Designing a minibinder for a carboxymuconolactone decarboxylase-like protein

This site asks a binder to cover a stretch of aromatic and aliphatic side chains that has arginines around its edge. Burying nonpolar surface is generally favorable, but taking water away from a charge is costly unless a partner replaces it. The target is a bacterial carboxymuconolactone decarboxylase-like domain-containing protein, and the binder has 70 residues in three helices.

Target sequence: MQRFTEAVEAQGLERSLVELVKIRASQVNGCAYCIDMHVLDAEAYGESHQRMHALAAWRETPFFTARERAALAYAEAATRLDHDEIDATLAVAQDHFTEDELVRLAWVVAMINTWNRVAISARATPGHHTPRARS

Starting binder: SEEEYRRYLQLGHELEIVIEYYLANPEISPEDRKIAEKILEKVRELKKASDPKEQFKIMKEIVELRQKLQ

Predicted starting complex, target first:
């Protein structure tokens, strides 16, 4: 029986990208609970402090790939529900993502935005998350 | 208040959609699947509650379960 541990690559987006998108959407919404969680998760998977600290100003840095920049731009636009920017950022993202990957990116953004609203509405406080270590 | 009730109900609907999407992925770990199924159960309780104080209590329980999910 064949077992594959890289289902993320075969069916989805690389984990580093997903965590950057989650952090950036959480910054835009001001969700401290979600920022704490996803910064810790990104760090546990090897994300550099330099990239994470620069994420709020990612456009002004050379630290992110064209693929990462396309995802971040879409995530900001979709989080703000800026319809013209959603169209513009998806047009750029089509050069860096397959159709299946774009669908998954849209769901990642929708899911983190939902959790941002839940955490804020429940008045959740940061500081309690312990990331699962990669075994 | 009526505004709080409507807000929490709307969040319950949104959560149900995203948790069902999450659960449709056959590759989530058995541990994460169990946690997500518990979250969905709580989301359905949230949608049935008519008292904003009870809705808020359930929301806090959902957040606590989220901490266990990867």
């Amino acid at each position: 029986m064949q077992r594959f541990t890289e289902a993320v690559e075969a069916q989805g987006l690389e984990r580093s990208l997903v965590e950057l998108v989650k952090i950036r959407a959480s910054q835009v919404n001001g969700c401290a609970y979600c920022i704490d969680m996803h910064v810790l998760d990104a760090e546990a998977y090897g994300e550099s402090h330099q990239r994470m600290h620069a994420l709020a100003a990612w456009r002004e840095t050379p630290f992110f790939t064209a693929r990462e920049r396309a995802a971040l731009a879409y995530a900001e636009a979709a989080t703000r529900l800026d319809h013209d920017e959603i169209d513009a950022t998806l047009a750029v993202a089509q050069d860096h993502f397959t159709e299946d990957e774009l669908v998954r990116l849209a769901w990642v953004v929708a899911m983190i935005n939902t959790w941002n609203r839940v955490a804020i509405s429940a008045r959740a406080t940061p500081g309690h998350h312990t990331p699962r270590a990669r075994s | 208040s009526e505004e709080e009730y409507r807000r929490y109900l709307q969040l319950g609907h949104e959560l149900e959609i995203v948790i069902e999407y999450y659960l449709a992925n056959p590759e989530i770990s058995p541990e994460d699947r169990k946690i997500a199924e518990k979250i969905l159960e709580k989301v359905r309780e949230l949608k049935k509650a008519s008292d904003p104080k009870e809705q808020f209590k359930i929301m806090k329980e959902i957040v606590e379960l989220r901490q266990k999910l990867q």

All structures and effects on binding here are computed estimates, and none has been measured.

At the start, binder helix 1 lies along the target's W107, M111, T114, W115, R117 and V118. Helix 2 offers two carboxylates to target R132, and helix 3 reaches target Y33, M37, W115 and A122. Each variant is made from the best design so far, called the baseline, and compared with it.

We begin with E31->D + R66->N. In helix 2, E31 forms a salt bridge with target R132. In helix 3, R66 rests on target M37 and W115, near the like charge of target K22. On a quick pass, the pair seems to hurt predicted binding badly. D31 has no steady contact, and N66 keeps only W115. Both shorter side chains may lack the necessary reach.

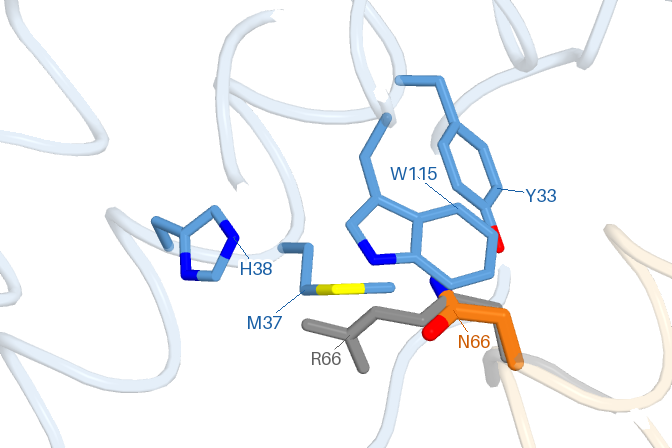
R66->N beside target Y33, M37, H38 and W115, with the old side chain gray, the new one orange and target residues blue. Dashes in these pictures mark polar contacts in a single prediction; the text goes by what most predictions agree on, which may be fewer bonds.

In L15->K + K60->L, the original helix 1 leucine covers target T114, W115 and V118, while the helix 3 lysine hydrogen-bonds to the backbone of target A122. The variant is predicted to bind far less tightly. It has no reliable modelled placement, so we can only infer that a charge at 15 is costly against this largely nonpolar patch.

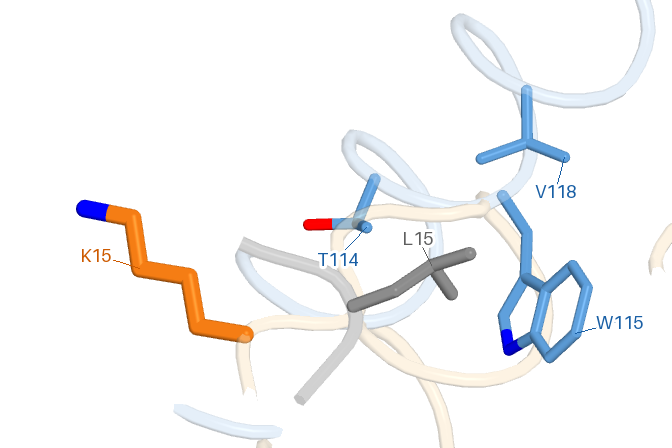
L15->K, laid onto the earlier design's pose, with target T114, W115 and V118.

Next is E27->R + D32->E + V63->L. Loop residue E27 grazes target A7, D32 pairs with target R132, and V63 meets target Y33 through packing and a backbone hydrogen bond. This mutant is expected to bind much as the baseline does. E32 keeps its salt bridge and L63 adds target W115, V118 and A119, but binder E31 loses its bridge. Gains and losses may cancel, and the baseline stays.

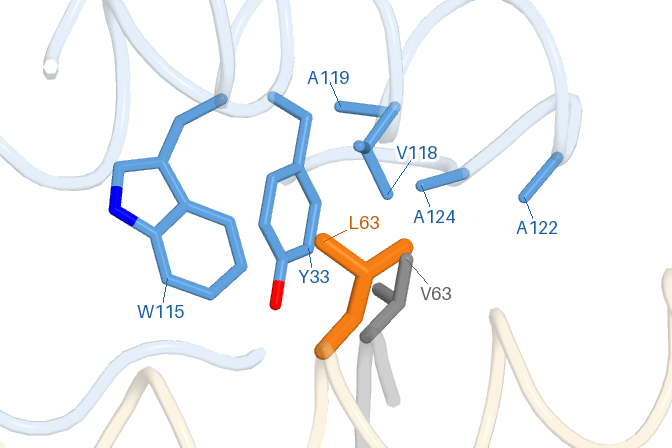
V63->L among target Y33, W115, V118 and A119.

E14->Y + Q70->W replaces a helix 1 glutamate paired with target R117 and the terminal glutamine lying against target R132. The takeaway is that computed binding deteriorates sharply. The binder shifts, with W70 on target M111 and W115 and Y14 only brushing target T114. The lost salt bridge, the displacement or both could be responsible.

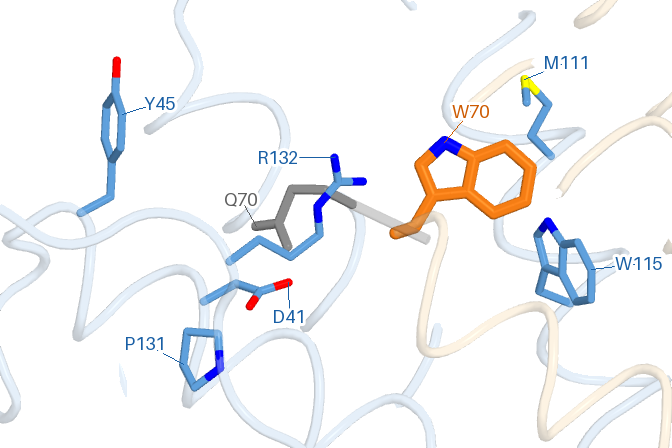
Q70->W with target M111, W115, P131 and R132.

E14->Q + R66->F alters the partner of target R117 and the arginine over target M37 and W115. At first look, this seems very harmful to modelled binding. No dependable pose emerges. Glutamine preserves glutamate's size but not its charge, which may matter, although the ring at 66 could also be at fault.

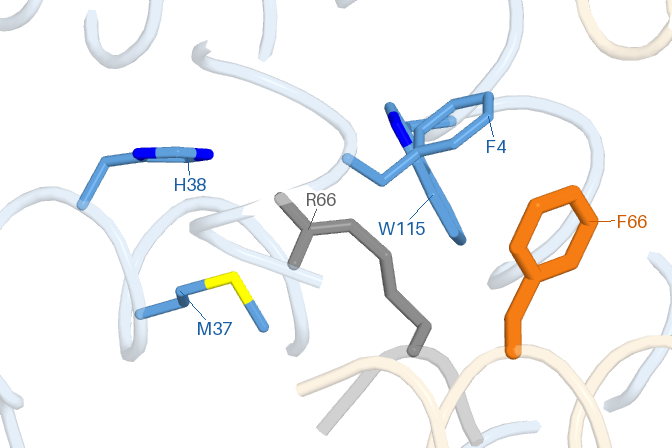
R66->F near target F4, M37, H38 and W115.

L11->H + L15->I changes two helix 1 leucines, the first against target R117 and the second against target T114, W115 and V118. By the prediction, this leaves the binder holding much less tightly. H11 adds a hydrogen bond to target S121, but I15 loses T114, and binder Y22 and I39 come off target M111 and W115, respectively. A new hydrogen bond apparently cannot repay the disturbed packing.

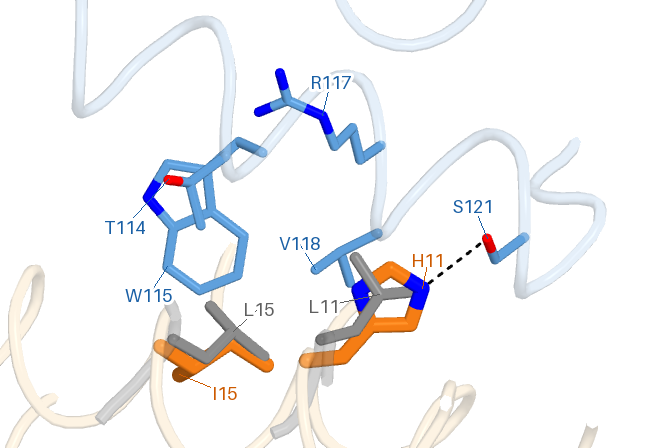
L11->H + L15->I against target T114, W115, R117, V118 and S121.

Consider V18->A + F56->L + R66->L. V18 in helix 1 touches target M111 and T114, F56 in helix 3 covers target A122 and R123, and R66 lies on target M37 and W115. The mutant is expected to bind far less avidly than the baseline. Its placement is uncertain, though shrinking three interface side chains plausibly leaves gaps.

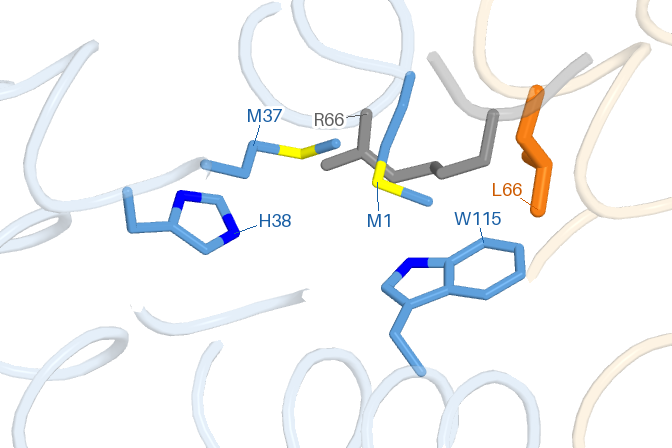
R66->L near target M37, H38 and W115.

R66->L + L69->I replaces the same arginine over target M37 and W115, along with a tail leucine that skims target R132. Here the lesson is that predicted binding falls steeply. Again the pose is unresolved. Since the mutation at 69 is conservative and peripheral, suspicion falls on 66, where leucine lacks arginine's length and polar tip.

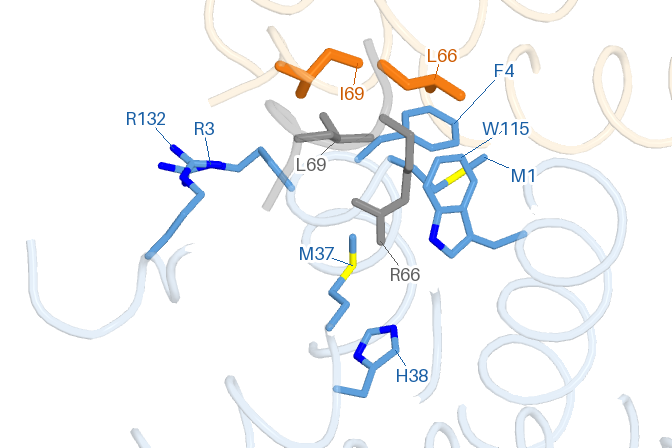
R66->L + L69->I with target M37, H38, W115 and R132.

In E14->M + L69->A, the old glutamate bridges to target R117 and the old leucine lightly touches target R132. A quick pass suggests harm to predicted binding. A69 still grazes R132, whereas M14 has no salt bridge and scarcely reaches target T114. Losing the charge pair is the likeliest cause, consistent with the tyrosine and glutamine variants.

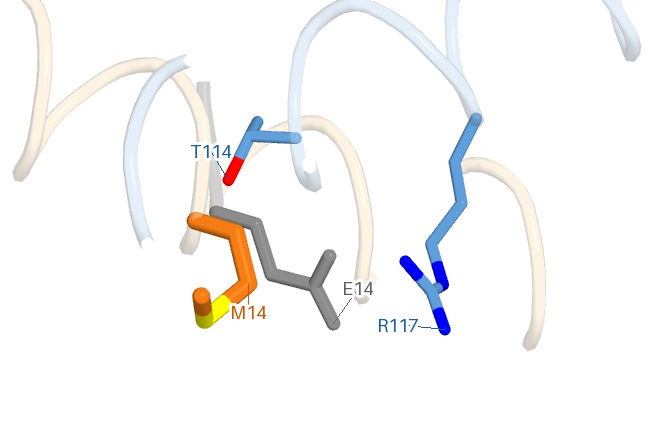
E14->M beside target T114 and R117.

E27->F + K60->Q changes the loop glutamate near target A7 and the lysine bonded to the backbone of target A122. Probably, this leaves the modelled binder holding more tightly. F27 settles on target F4 and V8, while Q60 only brushes A122. The ring may help by covering more nonpolar surface, but the two mutations are not separated here. Both enter the new baseline.

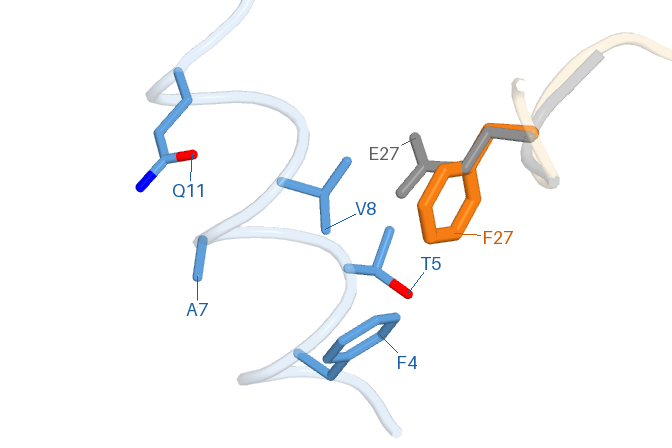
E27->F with target F4, A7 and V8.

Now take I17->M + M59->V. I17 in helix 1 lies on target W107, and M59 in helix 3 on target V118 and S121. This mutant is expected to bind less avidly than the baseline. M17 keeps W107, but V59 moves to target A122, and binder V63 loses its backbone hydrogen bond to target Y33. Helix 3 may be seated less well.

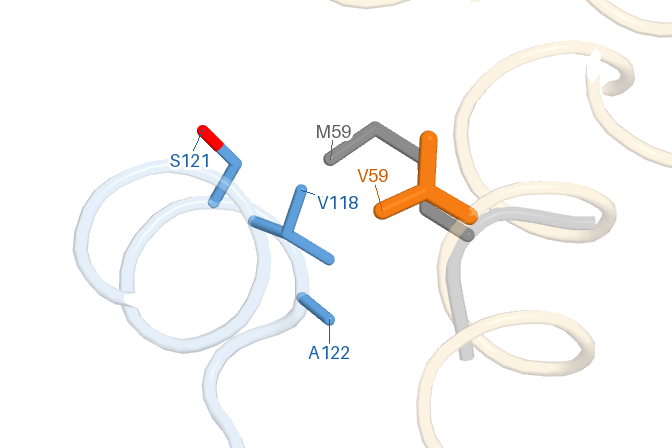
M59->V beside target V118, S121 and A122.

L15->K + F27->A replaces the leucine on target T114 and W115 and the ring on target F4 and V8. The upshot is a severe loss of computed binding. No trustworthy pose remains, as with the earlier lysine at 15, which again suggests that this patch resists a buried charge.

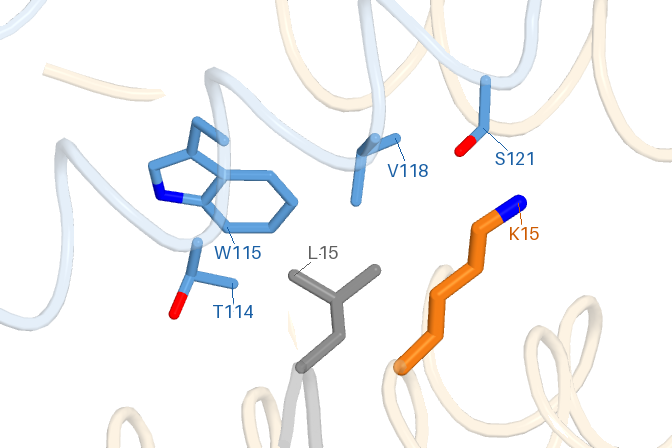
L15->K with target T114, W115, V118 and S121.

In F27->E + K34->R + A36->G, the ring starts on target F4 and V8, and the two helix 2 residues have no lasting target contact. At a glance, the set seems neutral for predicted binding, and the baseline stays. E27 touches target A10, while R34 and G36 remain uninvolved. The ring thus appears dispensable, which cautions against crediting it with the earlier gain.

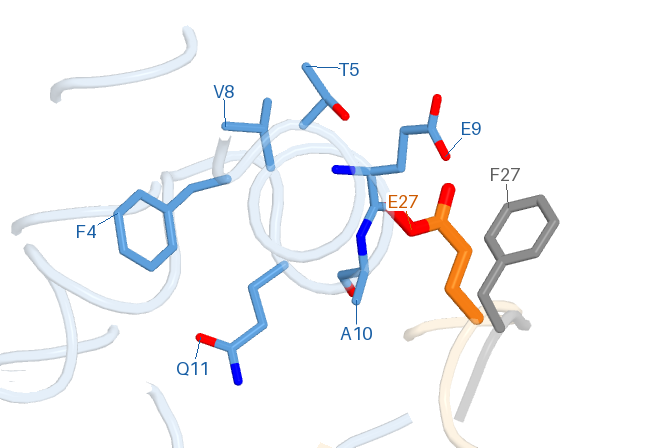
F27->E near target F4, V8 and A10.

H13->D + F56->L combines a helix 1 position without steady contact and the ring over target A122 and R123. The binder is predicted to hold about as tightly as before, so neither mutation is kept. L56 retains A122 alone, suggesting that a smaller nonpolar residue suffices here.

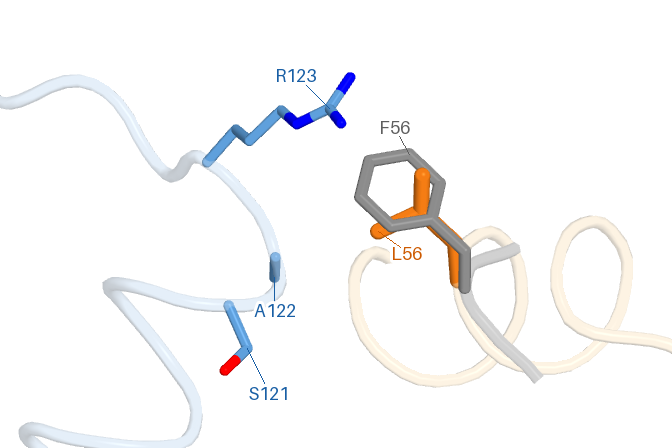
F56->L beside target S121, A122 and R123.

For K48->A + M59->L + V63->I, K48 in helix 2 has no regular partner, M59 touches target V118 and S121, and V63 touches target Y33. This mutant is expected to bind more avidly than the baseline. A48 makes no steady contact and L59 only light ones, but I63 keeps Y33 and adds target V118, A119 and A124. Binder L15 also regains V118. Fuller packing may explain the gain, although the L63 variant added contacts without benefit, so shape or the accompanying mutations probably matter. All three are carried forward.

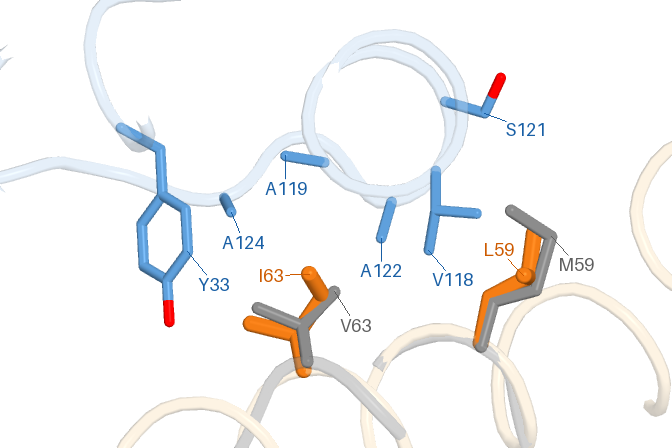
V63->I + M59->L among target Y33, V118, A119, S121, A122 and A124.

F56->Y + Q60->E + R66->L runs along helix 3, where F56 covers target A122 and R123, Q60 grazes A122, and R66 rests on target M37 and W115. The takeaway is that modelled binding deteriorates greatly. There is no credible pose to inspect, but leucine at 66 is a recurring suspect.

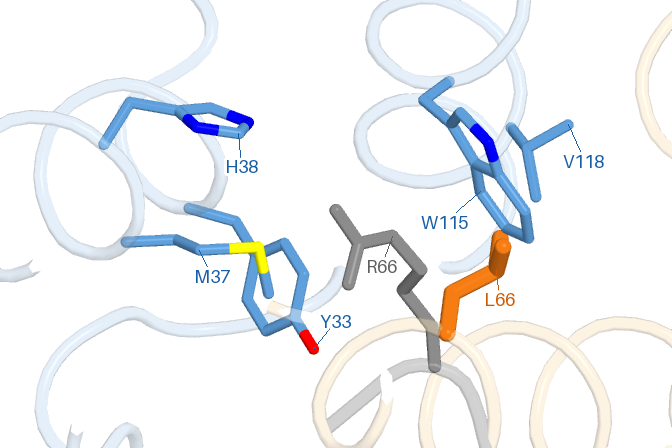
R66->L, overlaid on the earlier design's pose, with target Y33, M37, H38 and W115.

E14->H + L15->V + R66->S changes the salt bridge to target R117, the leucine on target T114, W115 and V118, and the arginine on target M37 and W115. On a quick reading, predicted binding suffers heavily. The binder finds no convincing position, and any of these mutations could contribute.

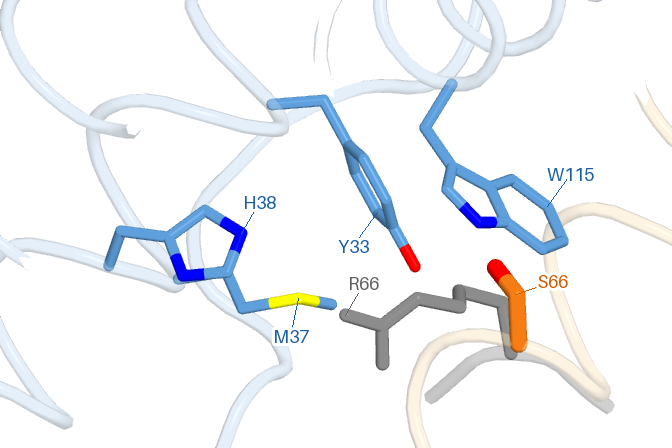
R66->S, placed on the earlier design's pose, near target Y33, M37, H38 and W115.

In I19->A + F56->M + Q67->N, helix 1 residue I19 touches target W115, F56 touches target A122 and R123, and helix 3 residue Q67 lies on target Y33. Probably, the modelled binder holds far less tightly. Its pose is unreliable. Because 56 tolerates leucine, shortening 19 or 67 beside the target's aromatic rings seems the likelier cause.

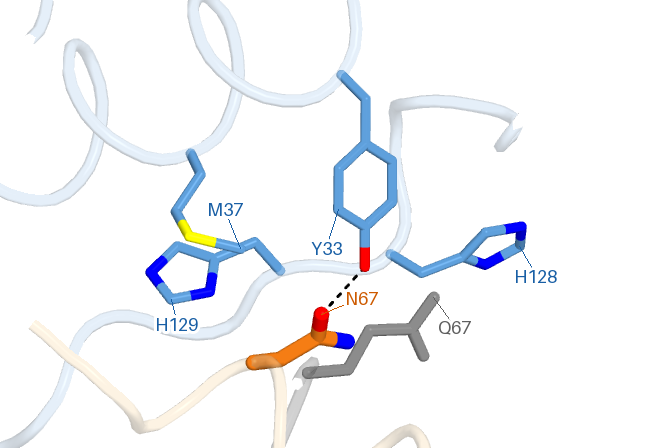
Q67->N with target Y33, M37, H128 and H129.

N25->D + K53->R changes a loop residue and a helix 3 residue, neither in steady contact with the target. The mutant is expected to bind less avidly than the baseline. Neither new side chain finds a partner. Elsewhere, binder Y22 gains target W115 as binder I39 loses it, and binder E31 loses its bridge to target R132. The contacts do not explain how the mutations cause this.

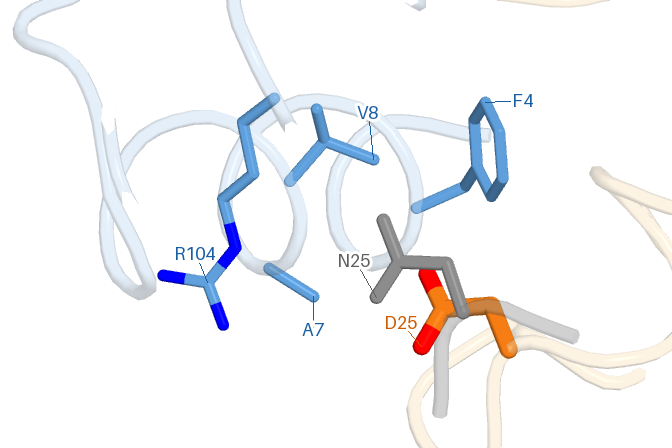
N25->D with target F4, A7, V8 and R104.

The best design overall carries E27->F + K48->A + M59->L + K60->Q + V63->I. It is predicted to bind better than the start, and its interface is modelled with confidence.

Final binder: SEEEYRRYLQLGHELEIVIEYYLANPFISPEDRKIAEKILEKVRELKAASDPKEQFKILQEIIELRQKLQ

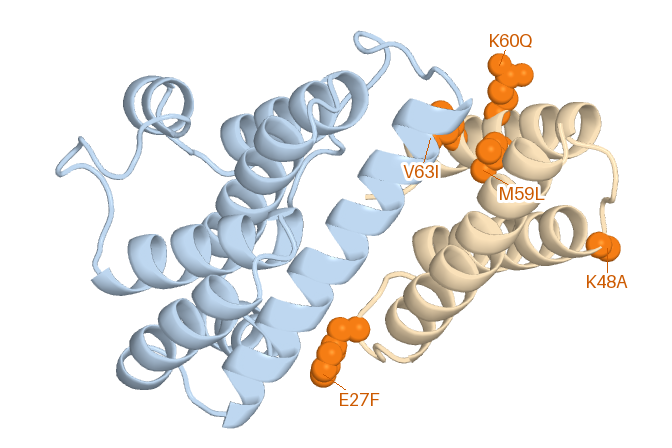
The final complex, with the target pale blue, the binder pale orange and side chains that differ from the start as orange spheres.

For this target, the predictions favor a nonpolar center with well-placed charges beside it. Binder L15, I17, V18, I19, Y21 and Y22 cover the target helix from W107 to V118, and binder I39 and I62 help enclose target W115. Position 14 is best left as glutamate facing target R117, with acidic residues at 31 and 32 facing target R132. On helix 3, the favored combination has isoleucine at 63 against target Y33, V118 and A119, and arginine at 66 across target M37 and W115. Binder positions 27 and 56 allow more latitude.

The predictions argue against removing the charge at 14, putting lysine or a beta-branched residue at 15, replacing R66, or trimming side chains at 18, 19 and 67. Every variant combines mutations, so these inferences are firmest where the pattern repeats, at binder positions 14, 15 and 66.